# A nanobody interface on a Jiella head-tail adaptor protein

## The starting design

The target was a head-tail adaptor protein from Jiella, possibly a single domain of it, and the binder was a 113-residue nanobody. All structures were generated by modelling, and all effects on binding were predicted from them rather than measured.

Target sequence: MAEAGLLNERIAFDEKVATQGEGGGTVSGFAEQFVVAARRRYLRGGEGVQAARLEGRQPVVLTIRRSSQSQGITPEWRARDARSGVVYEIRSVEPSEDRRDLDLLCEVENP

Starting nanobody: DVQLQASGGGSVQAGGSLRLSCVASQNISRFNVMGWYRQVPGSQRERVALIFYDYTFYAGSVEGRFTISRDNAKNSIYLQMNNLKPEDSAVYYCRASNGTDYWGQGTQVTVSS

Computed backbone of the complex, before any changes:
């Protein structure tokens, strides 16, 4: 599906984890699991996308290779641009037809 | 609290057409992911078609033959299936999501050669 030359972005994937705080309670956080090359495509057309952008949400599709690392990604994780720190909220994880890639349907809430 | 009701399945000869419908109990504009999935016994459920905002995504095996659409006024999504093949036989499920997944009960499609 995606050619290697089109995977120009570096995206970190952070797992949502619970850790024990100093008071013994549970604290939710994120732990980086891996960083991979990704293709990023901002969705720009259509009335639905325009409405989302007015509400401060930017729909984005991230495409990565399917691997033993990426098969564990769920919508409870987050994706993050490794260079800029921009966080992508994952709404759906979709395999490609040939099953070599994953398409991550995401939103950025502070575009 | 959201219910999805799929219909429109049936038996058809290869080369034929069917239109699946999925009606939601609430306004579908609240979902940012809507789609159709299918499953045959013994296999994993697979995506057939999906709408994310105004964009559509198709499995390669159905691209050019199937069309997903939605009608917000009728709280419905549709799957128009043309040039059906025996390998398209499956139970078809509709899905809607806003972070929480809601699934229809499924509708059987059977394509005979």
């Amino acid at each position: 599906m995606a050619e290697a030359g089109l995977l120009n972005e570096r995206i970190a994937f952070d797992e949502k984890v619970a850790t024990q705080g100093e008071g013994g309670g549970t604290v939710s956080g994120f732990a980086e699991q891996f960083v991979v090359a990704a293709r990023r495509r901002y969705l720009r057309g259509g009335e639905g996308v325009q409405a989302a952008r007015l509400e401060g949400r930017q729909p984005v599709v991230l495409t990565i290779r399917r691997s033993s690392q990426s098969q564990g990604i769920t919508p409870e994780w987050r994706a993050r641009d490794a260079r800029s720190g921009v966080v992508y909220e994952i709404r759906s994880v979709e395999p490609s037809e040939d099953r070599r890639d994953l398409d991550l349907l995401c939103e950025v809430e502070n575009p | 609290d959201v219910q999805l009701q799929a219909s429109g399945g049936g038996s058809v000869q290869a080369g034929g057409s069917l239109r699946l419908s999925c009606v939601a109990s609430q306004n579908i504009s609240r979902f940012n992911v809507m789609g159709w999935y299918r499953q045959v016994p013994g296999s994993q459920r697979e995506r057939v078609a999906l709408i994310f905002y105004d964009y559509t995504f198709y499995a390669g095996s159905v691209e050019g033959r199937f069309t997903i659409s939605r009608d917000n006024a009728k709280n419905s999504i549709y799957l128009q299936m043309n040039n059906l093949k025996p390998e398209d036989s499956a139970v078809y499920y509709c899905r809607a999501s806003n972070g929480t997944d809601y699934w229809g009960q499924g509708t059987q499609v059977t394509v005979s050669s």

Residues are numbered sequentially along each chain, not by an antibody scheme.

The nanobody made most of its contacts through CDR2. Its L50 and F52 rested on the target's strands around L105, while its Y53, D54 and Y55 met the loop and helix running from target L43 to A52. CDR1 contributed V33, which lay against target S92. Nearby, framework residue Y37 and CDR3 residue R95 made polar contacts with target E94. Each mutant was built from, and compared with, the parent sequence, meaning the best design up to that point.

## CDR2 and CDR3 across the target's loop and strands

The first mutant was Y53R/D54S. In the starting design, Y53 packed against target G48, V49, A52, P59 and E107 and formed hydrogen bonds with R57 and E107. D54 lay on target G46 and hydrogen-bonded to the backbone of E47 and G48. The modelled interaction got weaker, and the changes were dropped. The mutant could not be placed reliably on the target, so its contacts were unknown. Losing a ring from a largely nonpolar patch may have been responsible, but the two changes could not be separated.

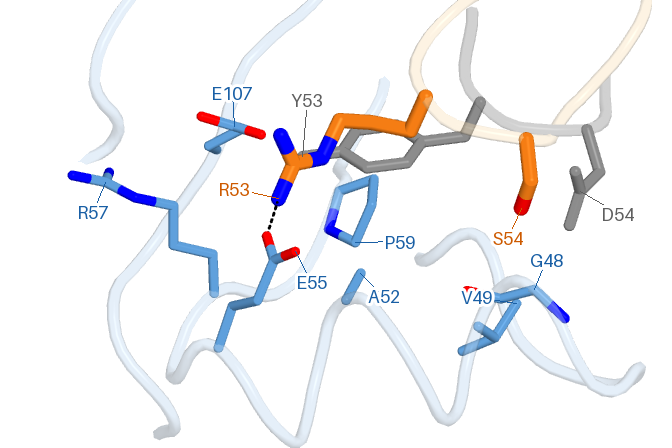
Y53R/D54S near target G48, V49, A52, R57, P59 and E107, with old side chains in gray, new ones in orange and target residues in blue. Throughout, dashed lines are the polar contacts of just the one model drawn; the text follows the consensus of the predictions, so the two can differ.

R95Y replaced the CDR3 arginine that formed a hydrogen bond with target S92 and a salt bridge with E94. This change was predicted to be deleterious. The tyrosine found no stable contact, binder L50 came away from target L105, and binder D54 lost its bond to the G48 backbone. A neutral ring probably could not stand in for a flexible cation beside an acidic residue.

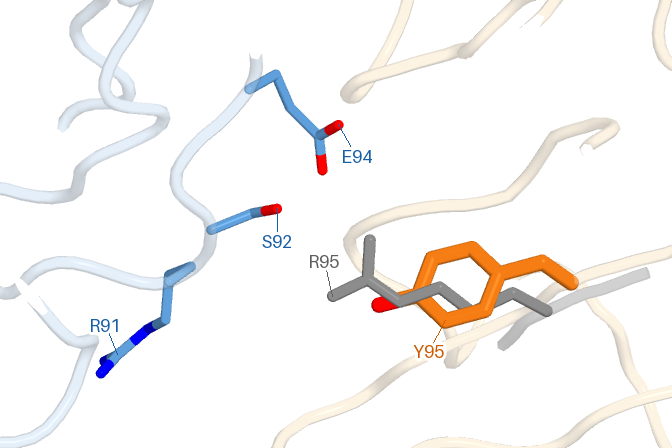
R95Y shown with target R91, S92 and E94.

Y55W altered a CDR2 residue that lay on target L43 and hydrogen-bonded to the backbone of R44 and G45. Computed binding went up, and the mutant became the parent sequence. The tryptophan gave up those hydrogen bonds but covered target V61, D103 and L105 as well as L43. Elsewhere, binder V33 reached target L105, F52 reached V61, and framework R47 formed a salt bridge with E94. Binder L50 lost its contact with L105, and D54 lost those with G46 and the E47 backbone. The larger ring appeared to bury enough hydrophobic strand surface to outweigh these losses.

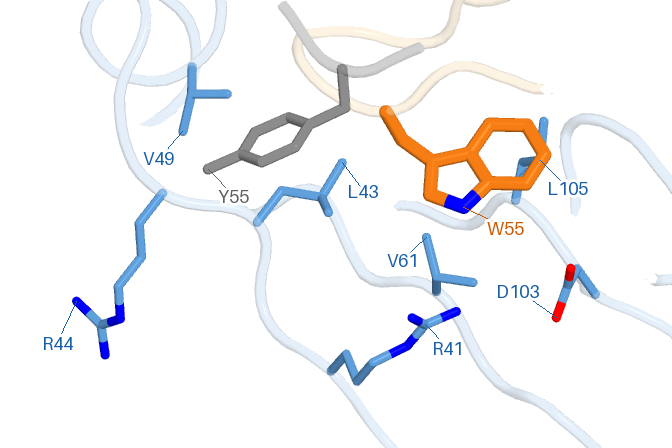
Y55W among target R41, L43, R44, V61, D103 and L105.

## Target E94 and the patch around P59

In the new parent sequence, binder L50 packed against target E94, and the next mutant carried L50E. The modelled interaction became much weaker, and no dependable binding pose emerged. The change would have put a carboxylate directly against another, in a space that a leucine had filled. Repulsion and the cost of burying a charge were both plausible causes.

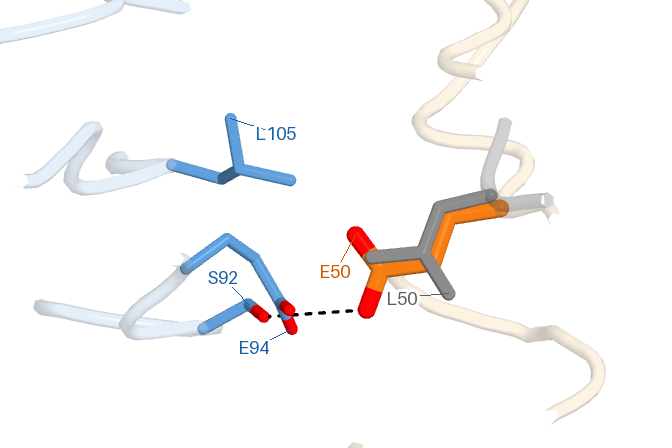
L50E next to target S92, E94 and L105.

Y53N changed the tyrosine on its own. Its ring now touched target L43 in addition to G48, V49, A52, P59 and E107, and it still hydrogen-bonded to R57 and E107. The change was predicted to be strongly deleterious, leaving the nanobody without a well-defined position. Asparagine can form hydrogen bonds, but it was probably too short and too polar to span the patch between the target's helix and strands.

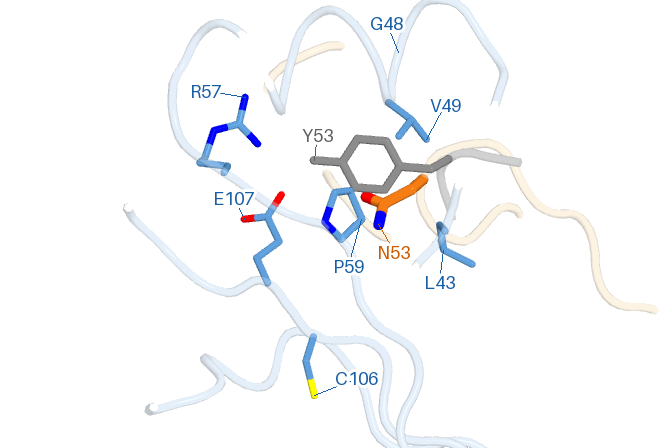
Y53N laid onto the parent's pose, with target L43, G48, V49, R57, P59 and E107.

R95E reversed the charge of the binder residue that engaged target S92 and E94. Computed binding fell sharply, and the models gave no trustworthy arrangement of the complex. Together with R95Y, this suggested a preference for positive charge here: removing it was costly, and placing an acid opposite E94 was costlier still.

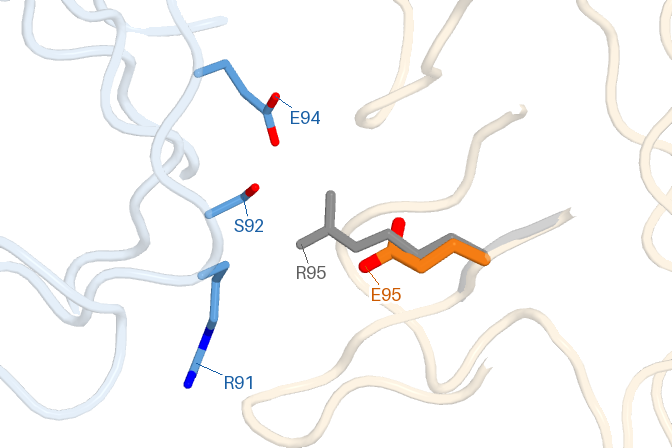
R95E superimposed on the parent's pose beside target R91, S92 and E94.

## The edge beside target R91

N98D affected a CDR3 residue that only grazed target R91. The modelled interaction weakened. Although an acid might have been expected to pair with that arginine, D98 made no persistent contact. Binder N32 also lost its packing on R91 and its hydrogen bond to E107, and binder F52 left C106. The cost may therefore have been indirect, through a shift in the neighboring loops.

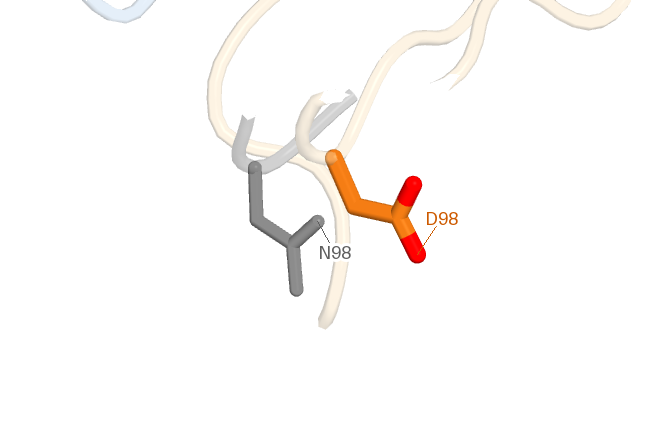
N98D, with no target residue close enough to be drawn.

N32K changed the CDR1 asparagine that lay against target R91 and hydrogen-bonded to E107. It was predicted to be beneficial and was carried forward with W55. The lysine packed on both target residues and formed a salt bridge with E107, although it also approached the like charge of target R57, and binder F52 lost contact with V61. Its greater reach and the new ion pair may have outweighed the repulsion at this site of mixed charge.

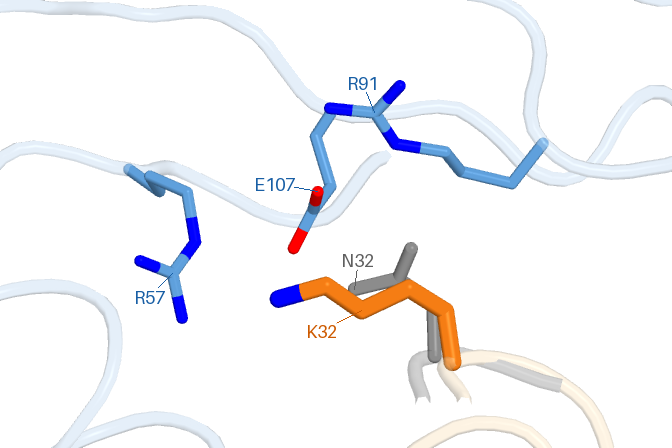
N32K with target R57, R91 and E107.

## The CDR2 strand and turn

F52L replaced the binder ring that sat on target L43, P59, L105 and C106. Computed binding dropped steeply, and the mutant did not settle into a reliable pose. Since leucine is also hydrophobic, the result suggested that nonpolar character was not enough. The broad, flat face of phenylalanine was probably needed to bridge these residues.

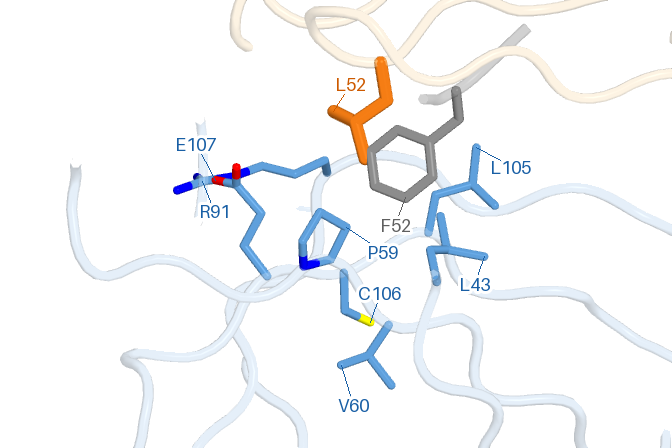
F52L among target L43, P59, V60, L105, C106 and E107.

Y53P was tested next, at a point when the tyrosine packed on target G48, V49, A52, P59 and E107 and hydrogen-bonded to E107. The modelled interaction was far weaker, with no credible placement of the nanobody. Proline lacks both the reach and the hydroxyl of tyrosine, and its constrained backbone may also have distorted the turn.

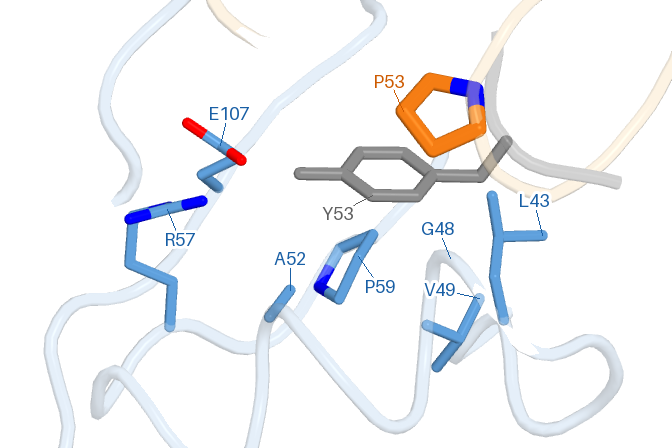
Y53P overlaid on the parent's pose, with target L43, G48, V49, A52, R57, P59 and E107.

L50F/Y53H changed the leucine resting on target E94 together with the same tyrosine. The pair was predicted to be strongly deleterious, and the pose was again uncertain. Phenylalanine may have crowded position 50, while histidine offered a smaller, more polar ring at position 53. Neither could be blamed individually, although every mutant that replaced Y53 had fared worse than its parent.

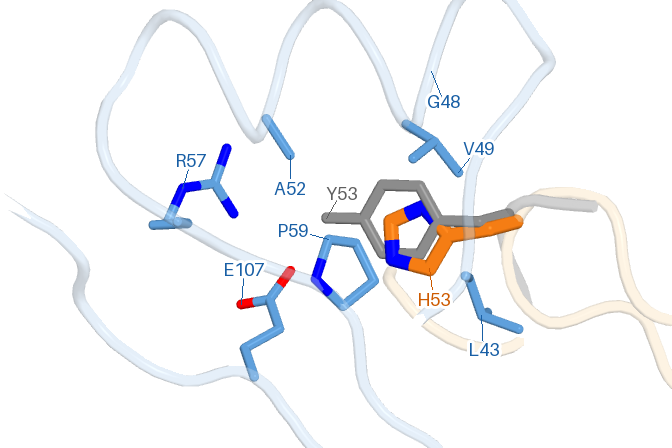
The Y53H change of the double mutant, near target L43, G48, V49, A52, R57, P59 and E107.

## Around target S92 and the rim of the site

S97P altered a CDR3 serine that made only marginal contact with target R91. Computed binding was essentially unchanged, and the parent sequence was retained. The proline brushed target R91 and S92, while binder R95 lost its hydrogen bond to S92. Neither serine nor proline engaged the target closely, which may explain the indifference.

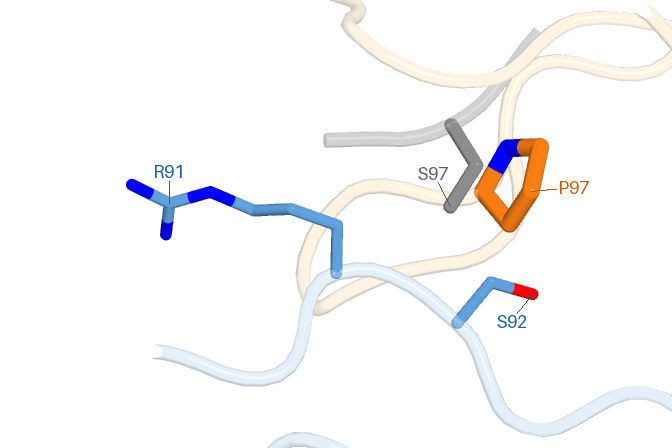
S97P beside target R91 and S92.

V33L enlarged the CDR1 residue that packed on target S92 and L105. The modelled interaction got much weaker. The leucine kept the contact with L105 but not with S92, and binder K32 no longer packed on R91. These losses seemed modest for so large an effect, but the longer side chain may have fitted poorly where the compact, β-branched valine had sat.

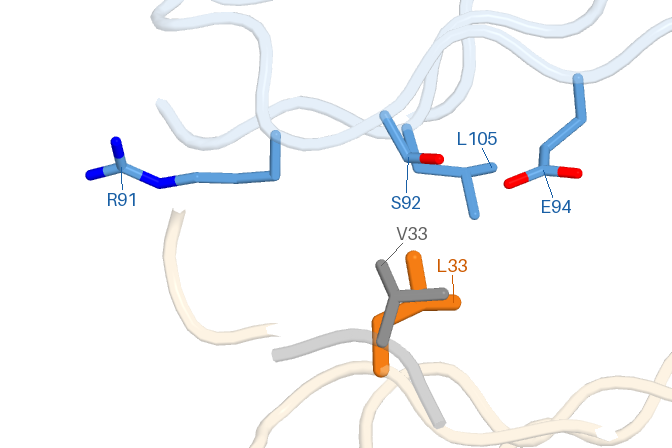
V33L with target R91, S92, E94 and L105.

F57M/S97L combined changes at two peripheral binder positions: F57 lightly touched target E97, and S97 lightly touched target R91. Computed binding rose, and this mutant became the parent sequence. M57 packed against target D103 and L97 against S92, while binder V33 and R95 both lost their contacts with S92. Each new side chain turned a glancing contact into closer packing, which probably helped, but neither change was tested alone.

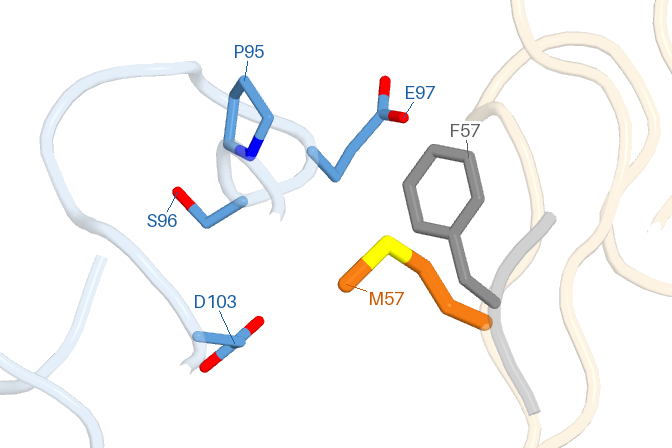
The F57M change of the double mutant, with target P95, S96, E97 and D103.

K32H/A59H replaced the lysine that paired with target E107 near R57, along with an alanine at the fringe of target E97. The combination was predicted to be neutral and was not adopted. H32 packed on target R91, with neither the salt bridge nor the like-charge encounter, and H59 stayed as marginal as the alanine. The lost attraction may have been offset by packing and relief of repulsion, so the salt bridge did not appear indispensable.

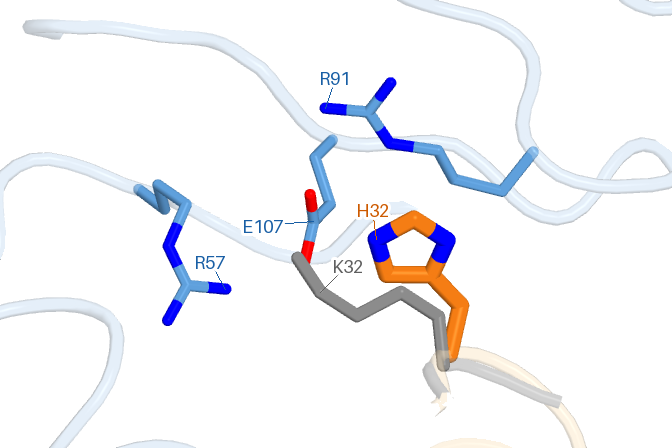
The K32H change of the double mutant, facing target R57, R91 and E107.

V33S put a small polar residue in place of the valine, which now packed only on target L105. Computed binding went down substantially. The serine merely skimmed target E94 and L105, binder F52 lost its packing on P59, and binder D54 lost its packing on G45. With both leucine and serine disfavored, the position appeared to need a nonpolar side chain of closely matched size.

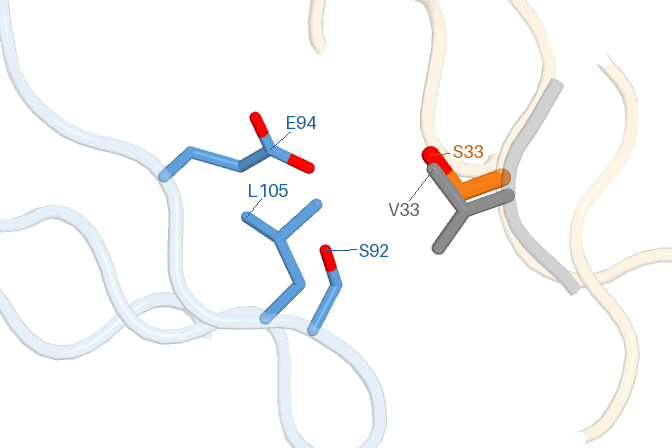
V33S near target S92, E94 and L105.

## The resulting complex

The best design overall carried N32K, Y55W, F57M and S97L. Its predicted binding was far stronger than that of the starting design, and its interface was modelled with confidence.

Final nanobody: DVQLQASGGGSVQAGGSLRLSCVASQNISRFKVMGWYRQVPGSQRERVALIFYDWTMYAGSVEGRFTISRDNAKNSIYLQMNNLKPEDSAVYYCRALNGTDYWGQGTQVTVSS

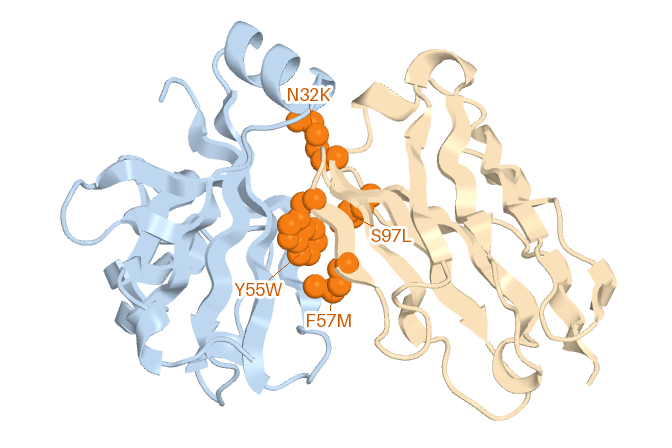
The whole final complex, with the target in pale blue, the binder in pale orange and the side chains that differ from the start as orange spheres.

## What the target wants from a binder

The predictions favored an aromatic CDR2 over the hydrophobic surface formed by target L43, V49, P59, V61 and L105. Binder F52 covered its center, Y53 reached the helix while hydrogen-bonding to target E107, and W55 extended the packing toward target D103. Beside them, the models preferred valine at binder position 33, against target L105, and leucine at position 50, against target E94.

Positive charge was favored opposite target E94, where binder R95 and R47 formed salt bridges. The rim was more permissive. Lysine at binder position 32 improved on asparagine, histidine did about as well in a double mutant, and M57 and L97 were favored as a pair.

The predictions argued against acids at binder positions 50, 95 and 98, against replacing the rings of F52 or Y53 with smaller side chains, against removing the charge of R95, and against either enlarging or shrinking V33.